# A minibinder against a bacterial oxidoreductase molybdopterin-binding domain-containing protein

Target sequence: MQQRLEIAGRVVQPRTFDFAALTQLSGQVEDIGHLVPGRQGGGVRLITLLAAVQPEPDAAYLTVESADGSFSASVPLAAVVPSGVVLYRLGADPLPTQLGGPFRFLITDAQTCATGGVDLCANVKFVGRLLVSDAPGRDTRPLRP

Starting binder, 63 residues: SEEFKKEAKNFYEHVDISPKDIIRVLLAQAKFQGVSEEEFKKIMLELDEDKEFIRAILAEVLQ

The two are predicted to dock like this:
Amino acid sequence: MQQRLEIAGRVVQPRTFDFAALTQLSGQVEDIGHLVPGRQGGGVRLITLLAAVQPEPDAAYLTVESADGSFSASVPLAAVVPSGVVLYRLGADPLPTQLGGPFRFLITDAQTCATGGVDLCANVKFVGRLLVSDAPGRDTRPLRP
Amino acid sequence: SEEFKKEAKNFYEHVDISPKDIIRVLLAQAKFQGVSEEEFKKIMLELDEDKEFIRAILAEVLQ
Repeated sequence: MQQRLEIAGRVVQPRTFDFAALTQLSGQVEDIGHLVPGRQGGGVRLITLLAAVQPEPDAAYLTVESADGSFSASVPLAAVVPSGVVLYRLGADPLPTQLGGPFRFLITDAQTCATGGVDLCANVKFVGRLLVSDAPGRDTRPLRP
Repeated sequence: SEEFKKEAKNFYEHVDISPKDIIRVLLAQAKFQGVSEEEFKKIMLELDEDKEFIRAILAEVLQ
């Protein structure tokens, strides 16, 4: 079964990407460990993915949703575009499920999980959808004191 | 607290940070929700098959 990454919402050209389509994009990160020491795998920069779908002028939020819809984090789009990466490969192969594949979303310069905003707890495994919106989307991260 | 247990499992399964950092965040949430330390430990041990790994994290986090 081939898994796909959906990018939708306030975009001109919503798309789904399988592994082959992702490899064709510019903006590849061959070794995420060079950006975030200790992590392995390769990906594609969020800015490249967004360029392919063309966010509408009122796009303000990105919601990263797990494939089964059970987890989501919603963050200001402008804050994550410069540093967001979707990991989708381990070498030449798709990311296996046991490593959080087929897709993982990573914010390479995020703060520690303390704010509930653009923090490390918005790093998501098992990603199925990236949703672009003009207002905050669904966020299932735990409440913060 | 069945609500906390469901939330913790969902968080542990989907958030892409270290298990120790996940458990630190969950401890703060458990305290906020009034979950006892005994119940918290029980729930954390259910999150992962590697119980020794979780016990080591709990020993550090609960100091």

The site consists mostly of target loops. Binder helix 1 lies against target Ser70 and Phe71, and the following loop places binder Asp16 by target Arg39, Arg104 and Asn123 to Lys125. Binder helix 2 runs alongside target Pro142 to Pro145.

All structures and outcomes here are computed predictions, and none comes from an experiment. Each trial is built on and compared with the working design, the best so far.

## Helix 2 and the central loop

Trial 1, Ala28Glu, comes out ahead in the prediction and is carried forward. Neither side chain at this helix 2 position holds a steady contact with the target. Binder Ile17 newly rests against target Cys113, but the contacts offer no direct explanation.

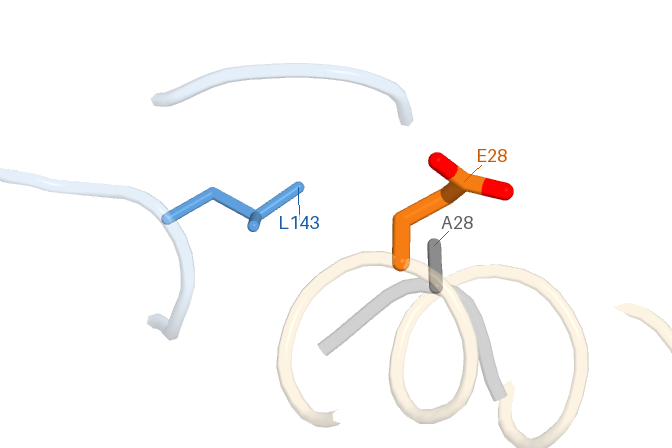
Ala28Glu near target Leu143, with the old side chain gray, the new one orange and target residues blue. Throughout, dashed lines are the polar contacts of just the one model drawn; the description keeps to bonds found in a majority of the models.

Trial 2, Phe11Ala/Asp16Glu/Gln29Met, is predicted to bind far worse, and the binder cannot be placed reliably. In the working design, Phe11 packs against target Cys121 and Pro142, Asp16 forms salt bridges with target Arg39 and Arg104, and Gln29 hydrogen-bonds to the backbone of target Leu143. Disturbing any of these could be responsible.

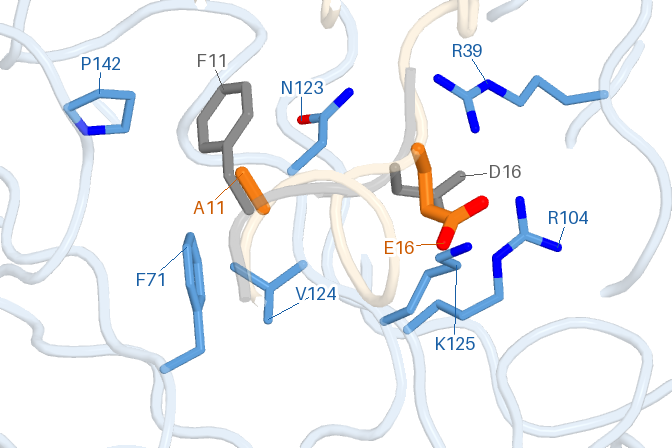
Asp16Glu and Phe11Ala, overlaid on the earlier pose, with target Arg39, Phe71, Arg104 and Pro142.

With Val15Glu in trial 3, predicted affinity decreases sharply, again without a trustworthy binding geometry. The loop valine touches target Phe71 and Cys121, a largely nonpolar spot that probably cannot accommodate a longer, charged side chain.

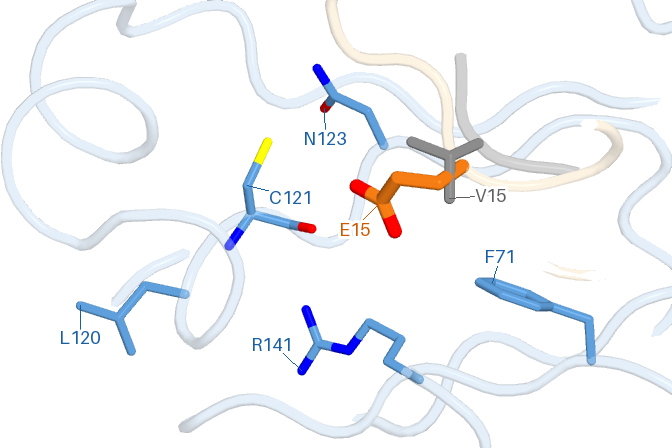
Val15Glu among target Phe71, Leu120, Cys121 and Asn123.

## Helix 1 and the adjoining loop

Trial 4, Asn10His, underperforms in silico. Binder Asn10 hydrogen-bonds to the backbone of target Ser70, while histidine bonds to that serine and leans against it. The small amide may suit the backbone geometry better than a ring does.

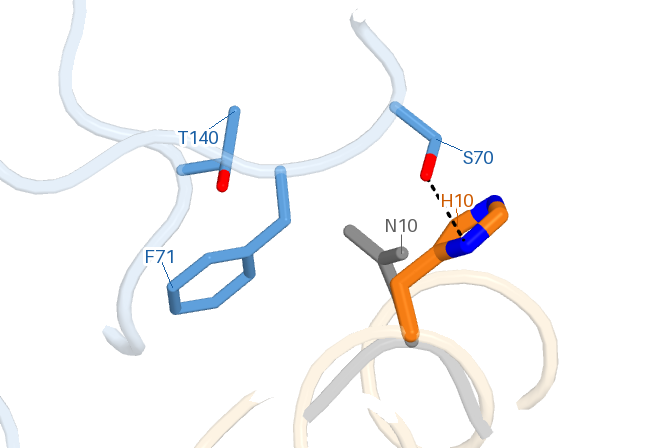
Asn10His beside target Ser70, Phe71 and Thr140.

In trial 5, His14Ser is far inferior by the score. Serine keeps the backbone hydrogen bond with target Lys125 and the contact with target Phe71, but loses the bond to target Ser70. Binder Val15 also parts from Phe71. Serine is probably too small to fill the space at this end of helix 1.

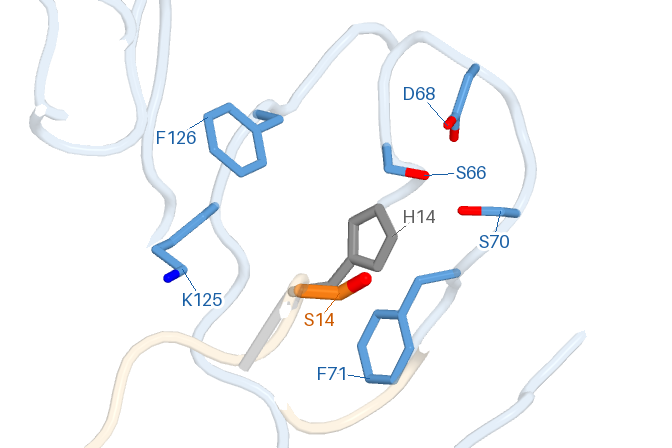
His14Ser with target Ser70, Phe71, Lys125 and Phe126.

Trial 6, Asn10Val/Asp16Gly/Gln29Glu, comes out far behind in the prediction, with no dependable placement on the target. Valine lacks the amide that bonds to target Ser70, glycine cannot pair with the target arginines, and glutamate lacks glutamine's hydrogen-bond donor near target Leu143. Their separate costs are unknown.

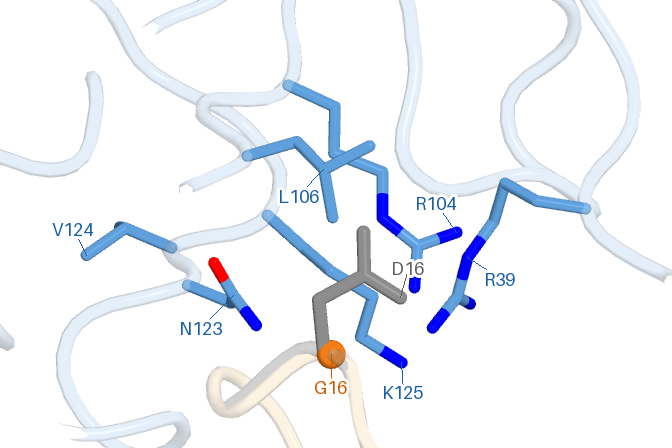
Asp16Gly with target Arg39, Arg104, Leu106 and Asn123.

Asn10Glu/Glu13Asp/Glu28Arg, trial 7, is predicted to bind worse. Binder Glu10 bonds to target Ser70 without the earlier backbone bond, and position 13 still only grazes target Lys125 and Phe126. Binder Arg28 gains packing and a hydrogen bond at target Ala114, and binder Glu7 reaches target Pro142. Added contacts alone evidently do not ensure improvement.

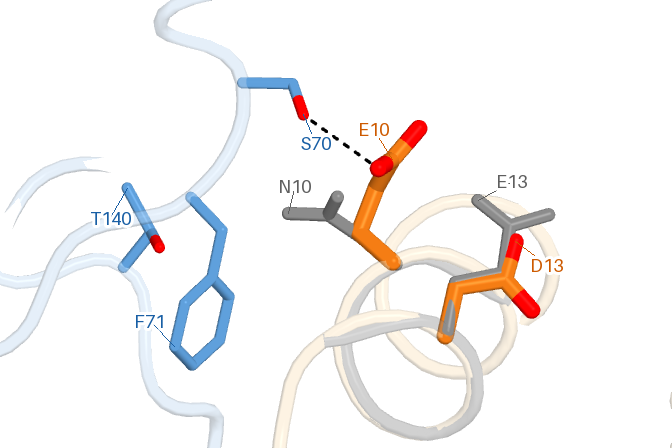
Asn10Glu and Glu13Asp with target Ser70, Phe71 and Thr140.

Trial 8, Tyr12Glu, underperforms badly in silico. Both side chains merely brush target Lys125. Elsewhere, binder Asp16 loses target Val124 and binder Val25 gains target Pro142. These shifts hardly explain so large a drop; the tyrosine may instead support the binder's own fold.

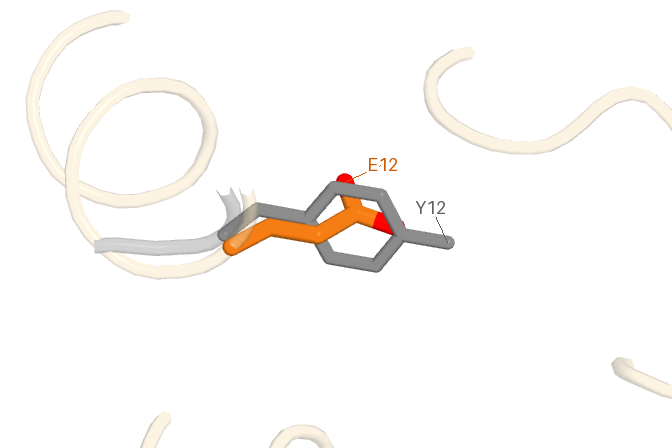
Tyr12Glu, with no target residue near enough to draw.

Trial 9, Asn10Asp/His14Lys/Val15Ala, leaves predicted affinity about unchanged and is not kept. Binder Lys14 retains histidine's contacts, adds a salt bridge to target Asp68 and reaches target Ser66 and Phe126. Meanwhile, binder Asp10 loses the bond to target Ser70, and binder Ala15 keeps target Phe71 but loses Cys121. Gains and losses may cancel.

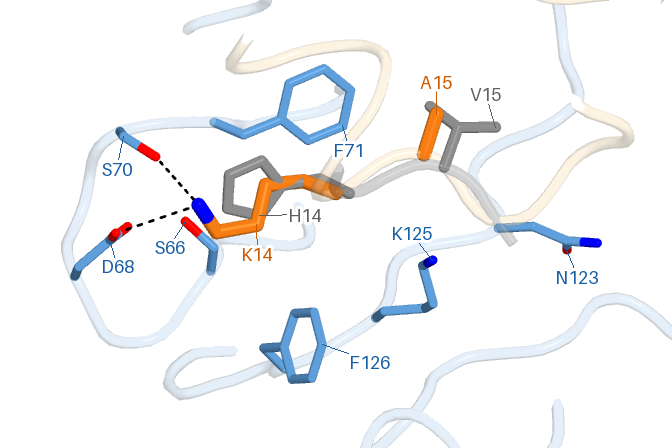
His14Lys and Val15Ala with target Ser66, Asp68, Phe71 and Phe126.

In trial 10, Asn10Leu/Glu13Asn/Asp16Glu is far inferior by the score and yields no reliable complex. Leucine cannot make the side-chain bond to target Ser70, and glutamate's extra carbon may misplace its charge between target Arg39 and Arg104. Asp16Glu also appears in trial 2, which makes it a suspect, though neither trial isolates it.

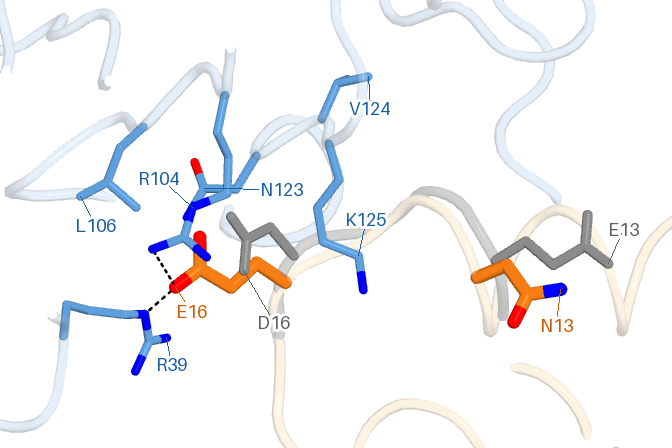
Asp16Glu and Glu13Asn with target Arg39, Arg104, Asn123 and Lys125.

Val15Ala alone, trial 11, is predicted to bind better and joins Ala28Glu in the working design. Where valine packs against target Phe71 and Cys121, alanine only skims the surface, and binder Phe11 and Ile17 also shed contacts. In exchange, binder Glu13 gains a backbone hydrogen bond to target Lys125, while binder Glu7 and Val25 meet target Pro142 and Val118, respectively. A smaller side chain may let the binder settle differently, consistent with glutamate's poor showing here.

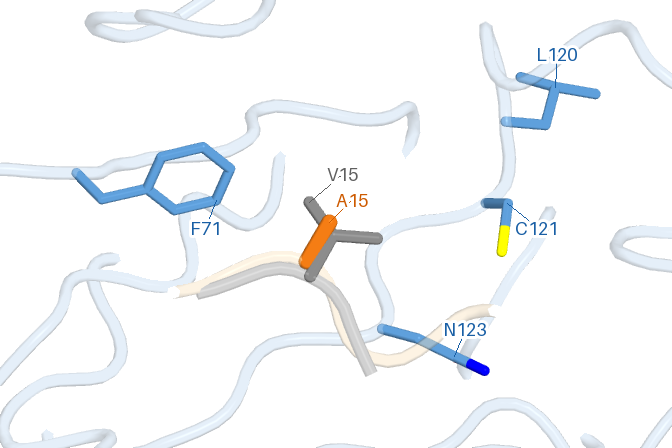
Val15Ala with target Phe71, Leu120, Cys121 and Asn123.

## Helix 2 and the target's C-terminal stretch

With Leu26Phe in trial 12, predicted affinity decreases steeply. Both side chains lie against target Pro142. Binder Asn10 and Phe11 gain contacts, while binder Asp16 loses target Leu106. The bulkier ring may shift the helices, but the contacts do not settle the cause.

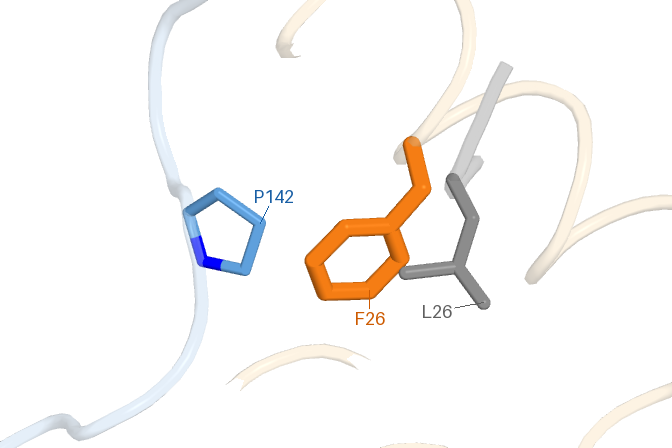
Leu26Phe beside target Pro142.

Trial 13, Phe32Trp, comes out about level in the prediction and is not adopted. Either ring rests on target Arg144 and Pro145, so the larger one appears to add little.

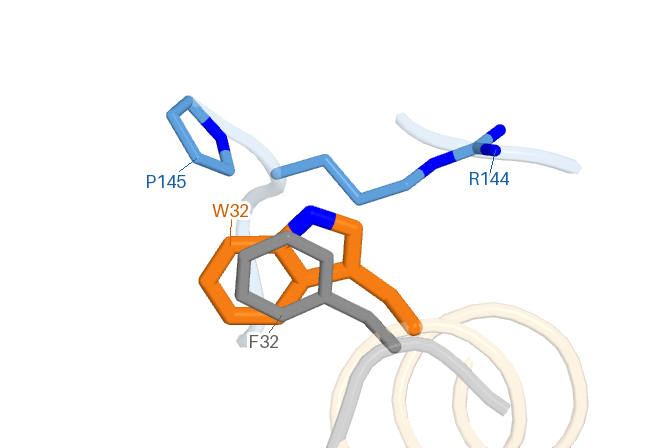
Phe32Trp with target Arg144 and Pro145.

In trial 14, Gln29Met underperforms in silico. Methionine keeps glutamine's contact with target Pro142 but loses Arg144, and binder Glu7, Phe11 and Val25 also lose packing. This stretch of target may prefer a side chain ending in a hydrogen-bond donor.

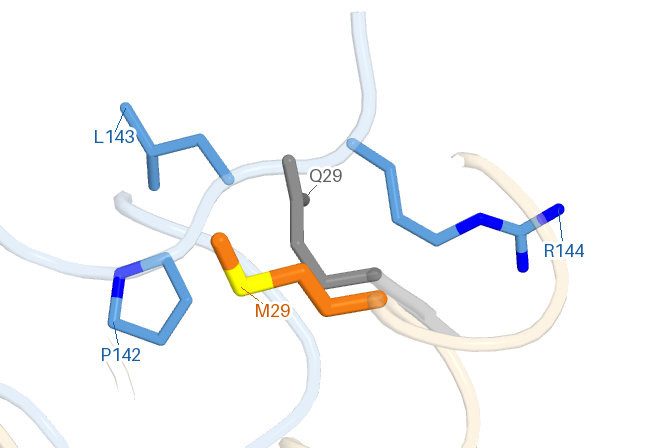
Gln29Met along target Pro142, Leu143 and Arg144.

Trial 15, Glu13Lys/Gln29Arg/Phe32Trp, outperforms the working design in silico, and all three replacements are carried forward. Binder Lys13 keeps its backbone bond to target Lys125 and adds packing against Phe126. Binder Arg29 stays on target Pro142 and bonds to the Leu143 backbone, while binder Trp32 stays on target Pro145; both positions lose target Arg144. A hydrogen bond to target Ser70 passes from binder His14 to Asn10. Since Phe32Trp alone is neutral, the gain plausibly comes from the other replacements or the combination.

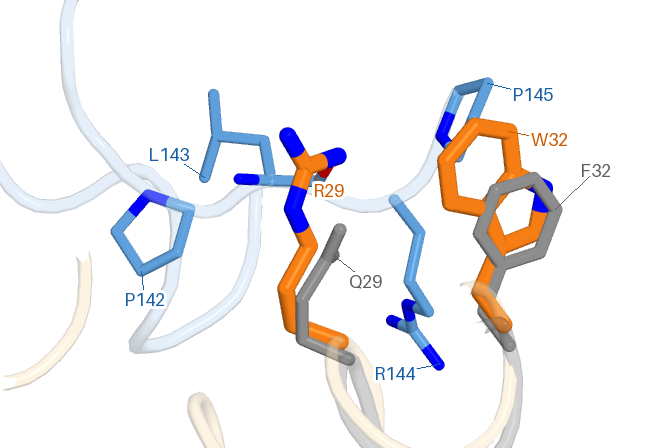
Gln29Arg and Phe32Trp along target Pro142 to Pro145.

## Around the target's arginines

Trial 16, His14Phe/Asp16Tyr/Val25Ala, is predicted to bind far worse. Binder Phe14 adds contact with target Ser66. Binder Tyr16 packs widely and hydrogen-bonds to target Arg104, but forfeits the salt bridges. Binder Ala25 loses target Val118, and binder Lys13 loses target Phe126. The missing charge is a likely cause, though the replacements are not tested separately.

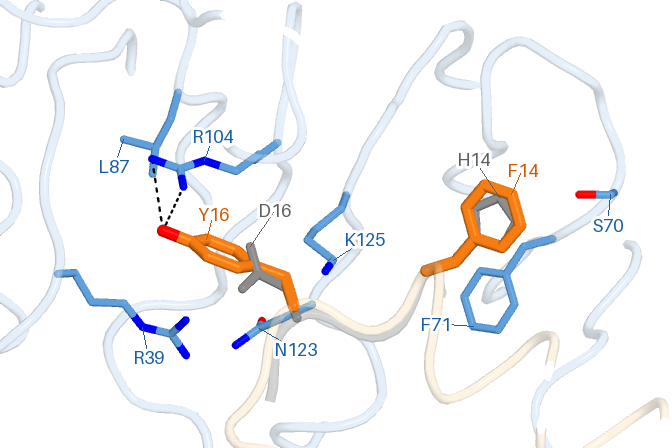
Asp16Tyr and His14Phe with target Arg39, Phe71, Leu87 and Arg104.

Glu28Asp, trial 17, is roughly equal by the score, so glutamate stays. Binder Glu28 now touches target Arg144; aspartate keeps that contact and adds a salt bridge, and binder Trp32 regains the same arginine. An ion pair at the interface's edge may gain little over contact with water.

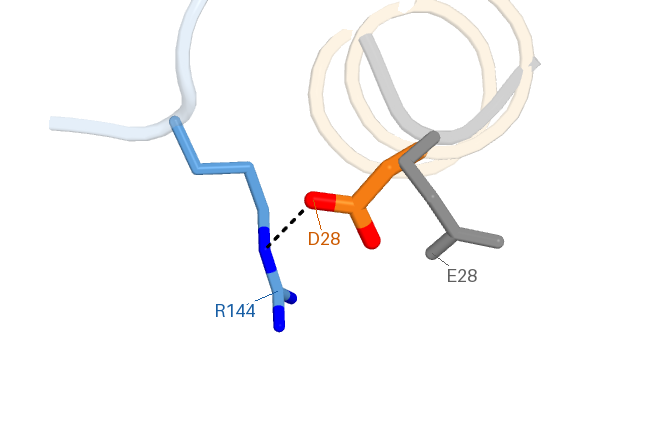
Glu28Asp beside target Arg144.

## The whole interface

The best design comes from trial 15 and carries Glu13Lys/Val15Ala/Ala28Glu/Gln29Arg/Phe32Trp. It is predicted to bind far better than the start, with a confidently modelled interface.

Final sequence: SEEFKKEAKNFYKHADISPKDIIRVLLERAKWQGVSEEEFKKIMLELDEDKEFIRAILAEVLQ

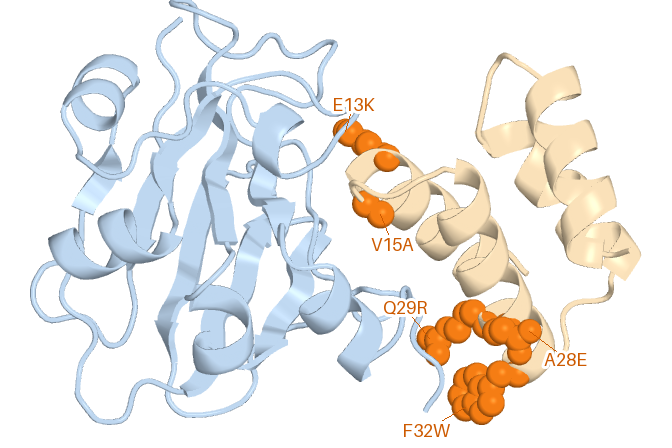
The final complex, with the target pale blue, the binder pale orange and side chains that differ from the start as orange spheres.

The predictions favor aspartate at binder position 16, pairing with target Arg39 and Arg104 while the nearby binder backbone bonds to target Asn123 and Lys125. Every variant replacing it fares far worse, although always alongside other replacements. Around target Ser70 and Phe71, they favor binder Asn10, the retained Phe11, a sizeable polar residue such as histidine at 14 and a small, uncharged one at 15. Along target Pro142 to Pro145, they favor binder Leu26 and a hydrogen-bond donor at 29, with either phenylalanine or tryptophan at 32.

On the binder, the predictions argue against histidine at 10, serine at 14, glutamate at 15, phenylalanine at 26 and methionine at 29. They also disfavor glutamate in place of Tyr12, however little that residue touches the target.